The target is a DUF4287 domain-containing protein from Actinomycetes, or possibly one domain of it.

Target sequence: MSFQAYLDNIETKTGRTPRQLIDEATEQGFDEKTKAGEILTWLSDAYGLGKGHGMAIVHVLKNGDRVGTEPEPLWLDGKASKPGR

Starting nanobody (VHH), numbered sequentially along the chain: QVQLAETGGGLVQPGGARTLSCAASESSFSMIFMGWYRQAPGKPRELVAEIKDEGSIWYGDSLKGRFTISRDNAANTVNLQMNNLAPEDTALYYCNALFVLNRWMFDYWGQGTQVTVSS

Computed backbone of the complex, before any changes:
Amino acid sequence: MSFQAYLDNIETKTGRTPRQLIDEATEQGFDEKTKAGEILTWLSDAYGLGKGHGMAIVHVLKNGDRVGTEPEPLWLDGKASKPGR
Amino acid sequence: QVQLAETGGGLVQPGGARTLSCAASESSFSMIFMGWYRQAPGKPRELVAEIKDEGSIWYGDSLKGRFTISRDNAANTVNLQMNNLAPEDTALYYCNALFVLNRWMFDYWGQGTQVTVSS
């Protein structure tokens, strides 16, 4: 499953966009230096997210909206607002 | 293609111990997660233990501290030490691994190894 598919499923499961979850994580004091396991535990406890879904959020928090050298960024602002292209 | 090979299952007496081991067929991939799930007949699959490449560990709630997970990142191998086994630990134990290639996450499962606890 692609990172974008995980992010879209997170919105379906939680009712939150990926950007909203990143904002909440930042309010918890998490940043790019926080151990991934701490963030994953929080996502599991608060939202019931499994390791695949949680890792998609951890990636965005640590690396922004890019995955490796892929040309297109991840969409964080909800499925309904995706560009029409 | 990644294949996961479980070893260490079998029949064990109550109070006994077992070590399960799992190795991935491709050592060139870096597994982000490796771990163990189990499924008894008629029950949902449940987490036993899981370890991330940076060392974070999660155990299932029902284990009462009897199990210890460890991994060898270079060998893509995960081990589960199970102590003080009881009949409720009887299940098919599945190795699981997660890795990333480009913008894809891959979630692989072994065929499972049976652990049976009976007198």

No experiment underlies the structures or binding outcomes given here; all are computed predictions.

The first mutant modifies the binder through V100I in CDR3, and its predicted affinity for the target rises. V100 rests against target F3, whereas I100 keeps that contact and also reaches target M55. The extra methyl group probably fills more of the space between these nonpolar side chains. This mutant becomes the baseline.

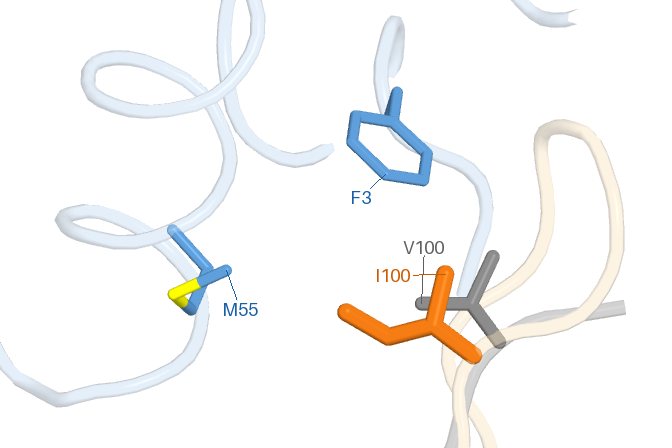
V100I beside target F3 and M55, with the old side chain in gray, the new one in orange and target residues in blue. The close-ups each come from a single predicted structure, whose polar contacts are dashed; the text counts only contacts that most of the models share.

Where S56E is made in CDR2, the binder's predicted affinity slips. The serine only grazes target K35 and G37. A glutamate might be expected to suit the nearby lysine, but the mutant cannot be placed reliably on the target, so the contacts leave the loss unexplained. The baseline stands.

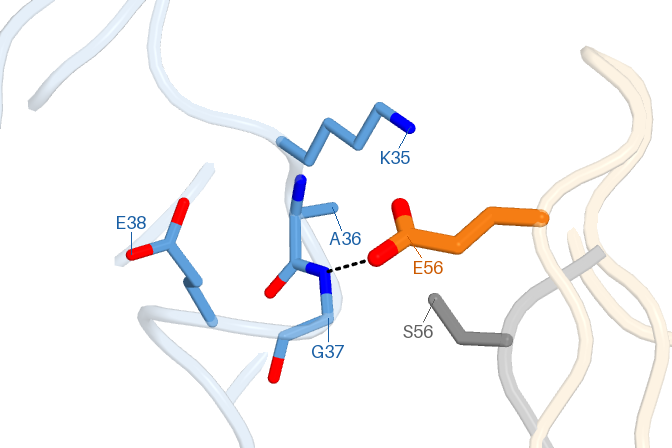
S56E with target K35, A36, G37 and E38.

E54V, W58I, N102L and M105W, applied together, yield a much looser predicted binder. In the baseline's CDR2, E54 hydrogen-bonds to the backbone of target G37, and W58 covers target G37 and L40 and bonds to T41. In CDR3, N102 is peripheral, while M105 nestles among target F3, Y6, G52, M55 and A56. The mutant has no dependable pose and is dropped. Lost hydrogen bonds or crowding by the new tryptophan could each contribute.

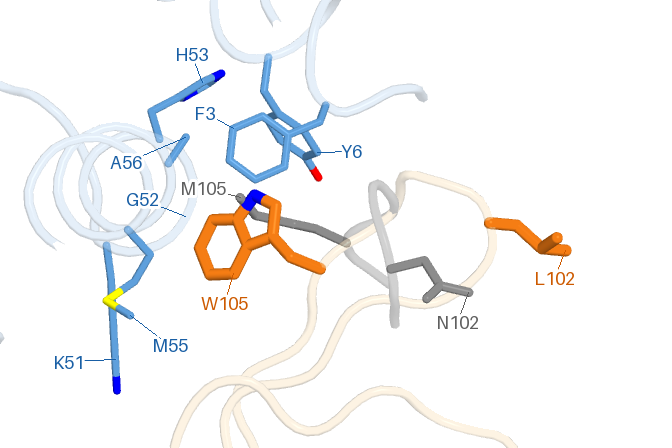
M105W and N102L near target F3, Y6, G52, M55 and A56.

Introducing S30R, K52Y, W58T and M105I into the binder weakens predicted binding. S30 in CDR1 has no lasting contact to lose, but K52 in CDR2 lies against target A36 and L40. Threonine offers much less surface than W58, and branched isoleucine may fit the site of M105 less readily than flexible methionine. With the pose uncertain, no single mutation can be blamed, and none is kept.

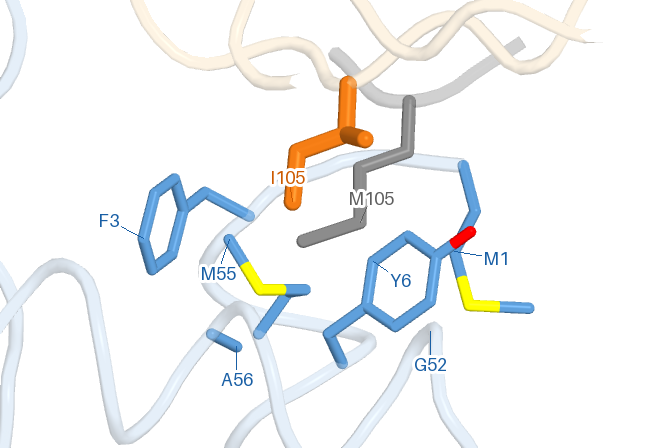
M105I among target M1, F3, Y6, G52, M55 and A56.

For F33Y in CDR1, the prediction is a large setback. The baseline's F33 sits against target L40, K51 and M55, and the tyrosine mutant finds no reliable placement. The added hydroxyl may be hard to accommodate in this particular pose, with these neighbouring binder residues. The baseline is unchanged.

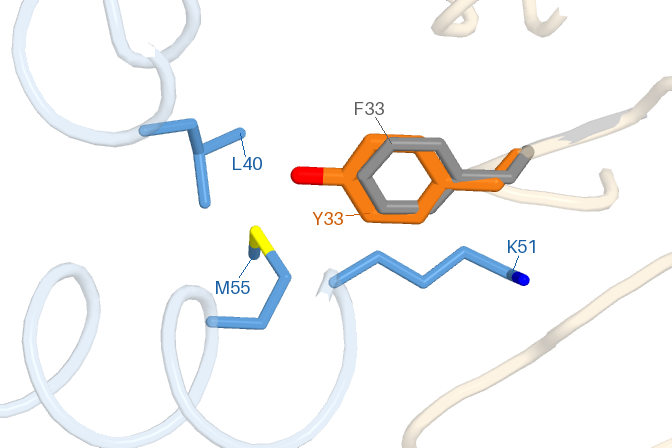
F33Y by target L40, K51 and M55, with the mutant overlaid on the baseline pose.

The binder with F33Y, L98Y and W104L is expected to bind far less avidly than the baseline. Besides the change at position 33, it enlarges L98, which contacts target K51, and removes the ring that W104 lays over target M1 and S2. No trustworthy pose emerges. F33Y alone already gives a large loss, so the CDR3 mutations cannot be judged separately, and the set is discarded.

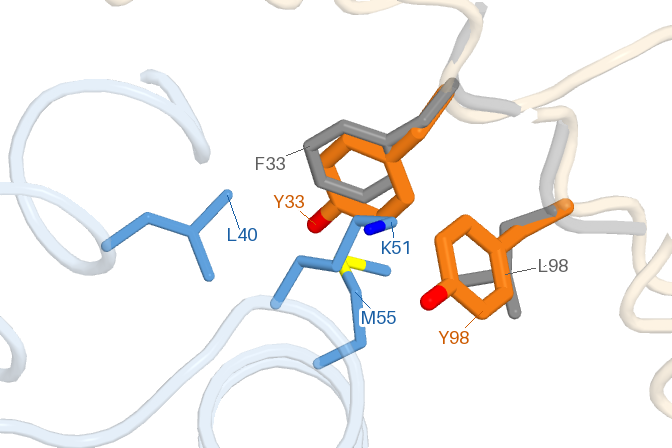
F33Y and L98Y by target L40, K51 and M55, with the mutant overlaid on the baseline pose.

With I32L, F33Y, N102G and W104Y, the binder's predicted affinity rises sharply. The pose shifts, and Y33 meets target A36 and M55, leaving L40 and K51. Y104 retains target S2 but not M1. Position 32 still makes no persistent contact, and G102 skims target F3 and V67 as the asparagine did. Binder L47 and E50 now engage target G37, whose backbone bond to binder E54 is lost, and binder Y37 touches target K51 without its former hydrogen bond.

The shift may make room for the tyrosine hydroxyl at position 33, although no one mutation can take the credit. All four enter the baseline.

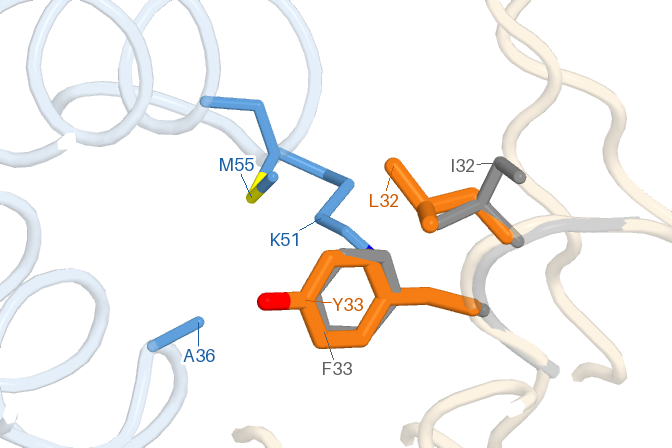
F33Y and I32L near target A36, K51 and M55, with the earlier binder overlaid on the mutant's pose.

Where K52F is made, the binder's predicted affinity is roughly preserved. K52 has no stable partner in this baseline, whereas the phenylalanine reaches a nonpolar patch formed by target A36, L40 and M55. The pose moves again: binder Y33 trades target A36 for K51, binder Y37 regains its hydrogen bond to that lysine, and binder L47 leaves target G37. Gains and losses may cancel, and the mutation is not adopted here.

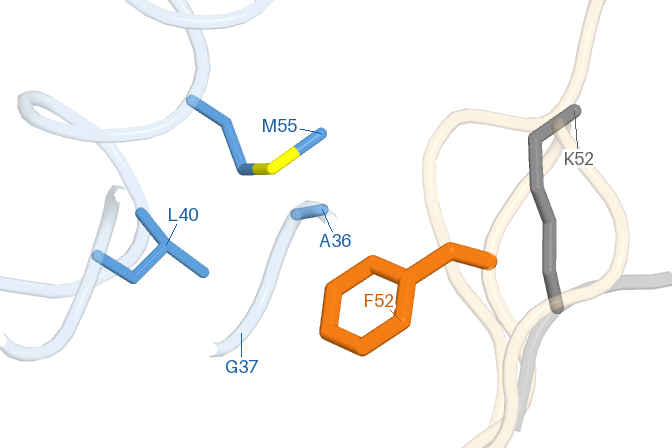
K52F with target A36, G37, L40 and M55.

I57D, G102M and Y104H together yield a much looser predicted binder. I57 in CDR2 hydrogen-bonds to target K35 through its backbone, a bond that aspartate could in principle keep. Methionine may restrict the CDR3 loop at G102, and histidine offers target S2 a smaller ring than Y104. The mutant's placement is too uncertain to test these ideas, and the baseline stays.

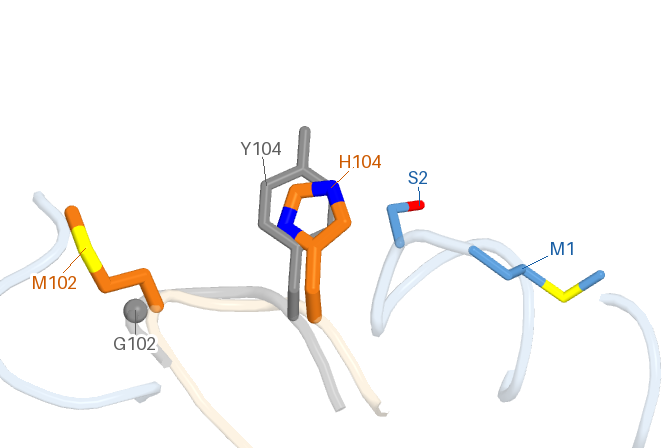
Y104H and G102M near target M1 and S2.

Combining I57L, G102D, R103S and Y104R in the binder greatly weakens predicted binding. The baseline's R103 pairs its backbone with that of target F3 and forms a salt bridge with target E70. Serine cannot supply that charge, and D102 may be repelled by the same glutamate. The ring beside target S2 also disappears. No credible pose is found to separate these effects, and the mutant is set aside.

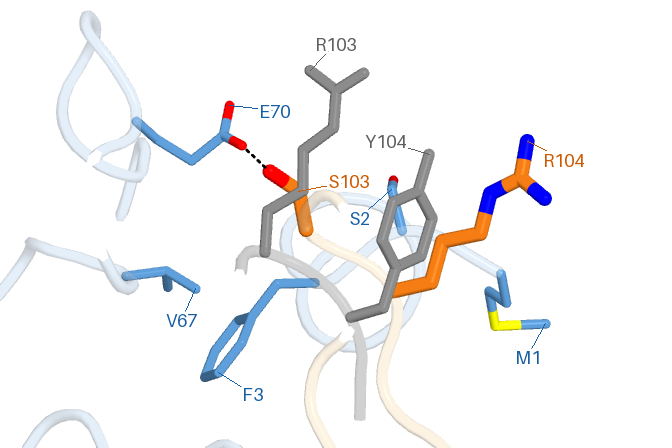
R103S and Y104R with target M1, S2, F3, V67 and E70.

For Y104T alone, the computed result is a large setback. Y104 lies against target S2, and with threonine the complex is no longer modelled reliably. A broad ring here may help seat CDR3 along the target's N-terminus, where the flanking binder residues R103 and M105 make backbone hydrogen bonds. The baseline keeps its tyrosine.

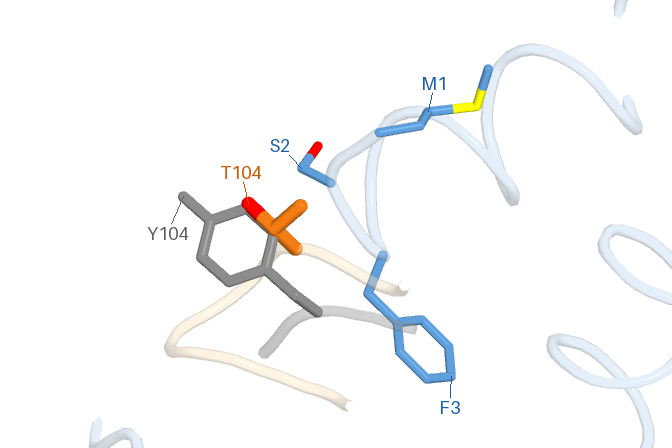
Y104T beside target M1, S2 and F3.

The binder with F29L, K52F and S56E is predicted to bind more avidly than the baseline. Position 29 in CDR1 stays clear of the target. F52 contacts target A36, L40, K51 and M55, while E56 keeps the serine's contact with target K35 and adds hydrogen bonds to the backbone of A36 and G37. As the pose shifts, binder L32 reaches target M55, and binder Y33 and Y37 engage target K51 as they did with K52F alone.

K52F by itself was neutral and S56E was unfavorable in an earlier baseline, so the benefit seems to depend on context, perhaps on a pose that presents the carboxylate to the target's backbone amides. All three mutations are carried forward.

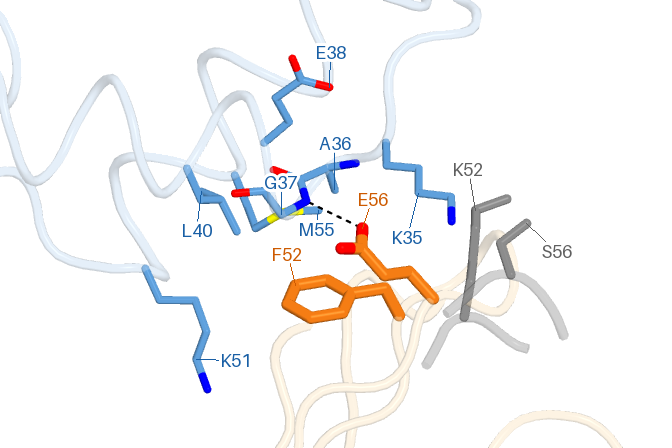
S56E and K52F with target K35, A36, G37, L40, K51 and M55.

When the binder is modified through N96D, G102E and Y104H, its predicted affinity falls. D96 loses the asparagine's faint contact with target K51, E102 remains at the fringe of target V67 and E70, and H104 still meets target S2. Binder R103 even gains a bond to the backbone of target E72. These small differences explain little, though a new negative charge near target E70 or the smaller ring may be costly. The baseline is retained.

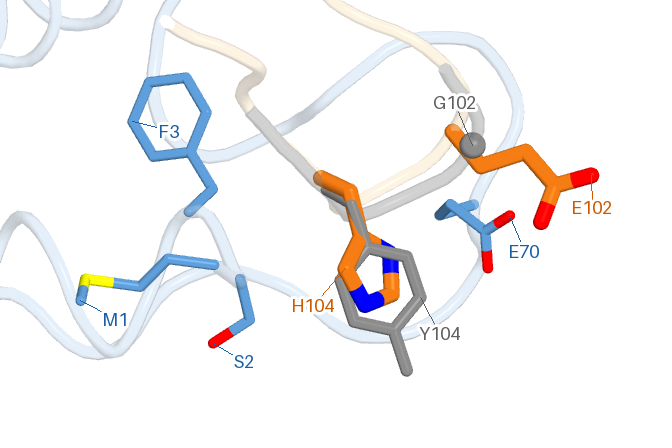
Y104H and G102E near target M1, S2, F3 and E70.

Where E56D, W58T, L98F and I100V are made, predicted affinity slips. The shorter D56 bonds to the backbone of target A36 but no longer to G37. T58 gives up target G37 and L40, and V100 loses target F3 and only brushes V67. F98 adds target Y6 to the leucine's contacts with G52 and M55, but the three shortened side chains probably forfeit more than it gains. None is kept.

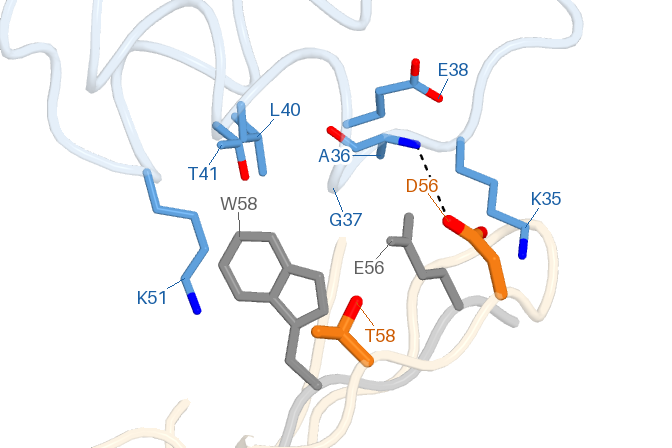
E56D and W58T with target K35, A36, G37 and L40.

Y33L, F52Y, W58P and Y104V, applied together, yield a much looser predicted binder. L33 loses target M55, Y52 loses target L40 and K51, P58 falls out of contact, and V104 only skims the target's N-terminus. Binder E56 also loses its bond to target G37. New hydrogen bonds from binder N96 and R103 apparently cannot make up for the reduced aromatic packing, and the baseline holds.

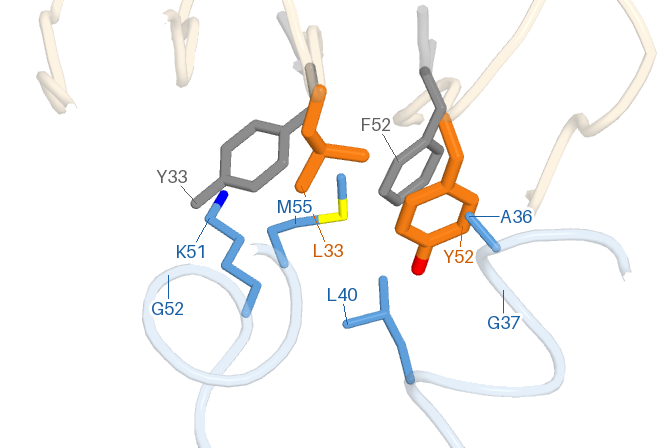
F52Y and Y33L with target A36, L40, K51 and M55.

Placing E54N, E56Q and R103V in the binder greatly weakens predicted binding. N54 cannot keep the salt bridge that E54 makes with target K62 in this baseline. Q56 bonds to the backbone of target K33 and A36 instead of A36 and G37, while V103 preserves the arginine's contacts with target F3 and E70. Binder W58, L98 and M105 each lose some packing. Removing the charges may loosen the wider interface, and the mutant is not retained.

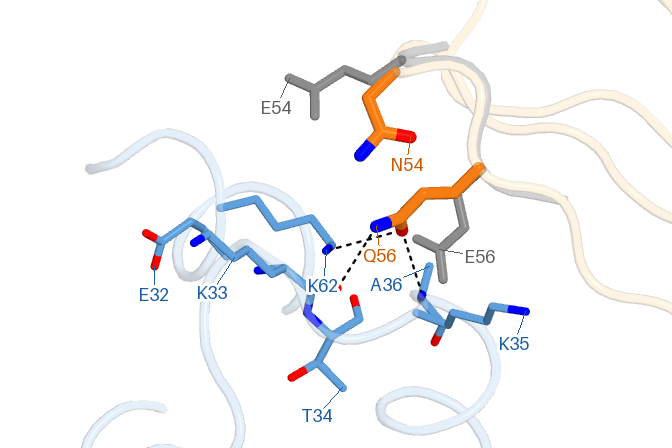
E56Q and E54N near target K33, K35, A36 and K62, with the earlier binder overlaid on the mutant's pose.

For L32Y in CDR1, the prediction is a large setback. L32 rests on target M55, but the tyrosine makes no sustained contact. The effects spread: binder Y37 loses its hydrogen bond to target K51, and binder E54 parts from target K62, although binder W58 picks up target E38. The larger ring probably fits poorly and displaces its neighbours. Leucine stays.

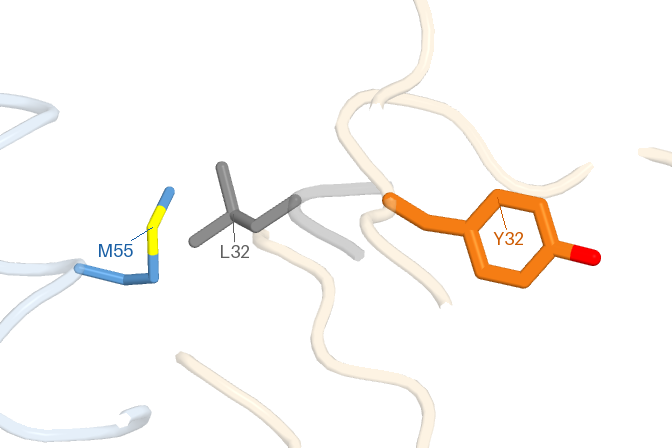
L32Y beside target M55.

The binder with Y33Q, E50W, F52L and W58Y should, by prediction, bind far less avidly than the baseline. E50W in CDR2 removes a salt bridge to target K51. The other mutations replace the rings that cover target G37, L40, K51 and M55 with smaller or more polar groups. The mutant has no convincing pose, so the individual costs are unknown, and it is dropped.

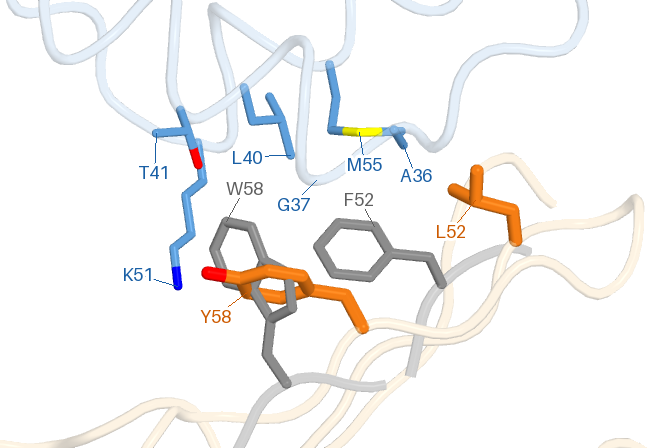
F52L and W58Y with target A36, G37, L40, K51 and M55.

With E56Y, N96E and M105Y, the binder's predicted affinity falls. Y56 keeps target K35 but loses the glutamate's backbone bonds, and E96 remains marginal to target K51. Y105 keeps the methionine's contacts and adds hydrogen bonds to the backbone of target G52 and A56. However, binder L32 and Y33 leave target M55, and binder Y37 loses its bond to target K51. These losses may outweigh the gains, and the baseline remains.

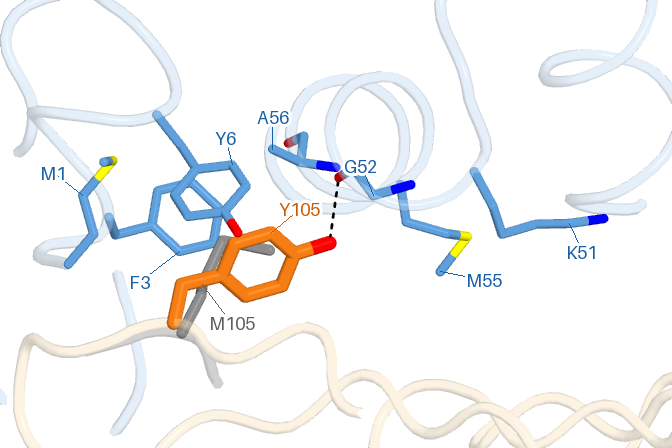
M105Y among target F3, Y6, G52, M55 and A56.

The best design overall carries F29L, I32L, F33Y, K52F, S56E, V100I, N102G and W104Y. It is predicted to bind far better than the starting nanobody, with moderate confidence in the modelled interface.

Final sequence: QVQLAETGGGLVQPGGARTLSCAASESSLSMLYMGWYRQAPGKPRELVAEIFDEGEIWYGDSLKGRFTISRDNAANTVNLQMNNLAPEDTALYYCNALFILGRYMFDYWGQGTQVTVSS

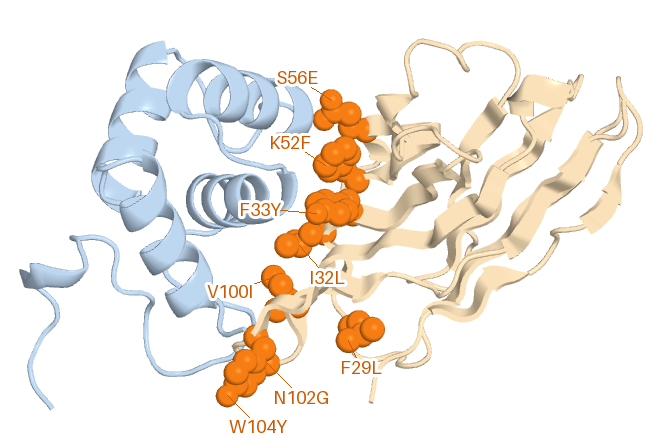
The final complex, with the target in pale blue, the binder in pale orange and side chains that differ from the start as orange spheres.

Against this target, the predictions favor nonpolar and aromatic cover over the helical surface around A36, G37, L40, K51 and M55, supplied by binder L32, Y33, F52, W58 and L98. In CDR3, they favor isoleucine at 100 against target F3, methionine at 105 against target F3, Y6 and A56, and a large aromatic ring at 104, between the backbone bonds to target M1 and F3. The favored polar contacts are binder E50 and Y37 with target K51, binder E54 with target K62, and, in the final pose, binder E56 with the backbone of target A36 and G37.

The predictions disfavor tyrosine at binder position 32 and threonine at 104. On weaker evidence from combined mutants, they also disfavor shrinking binder W58, removing the CDR2 glutamates and placing acidic residues at 102, near target E70. Binder Y33 and E56 are favored only in combination with other mutations, so each needs to be judged together with its neighbours and the pose they produce.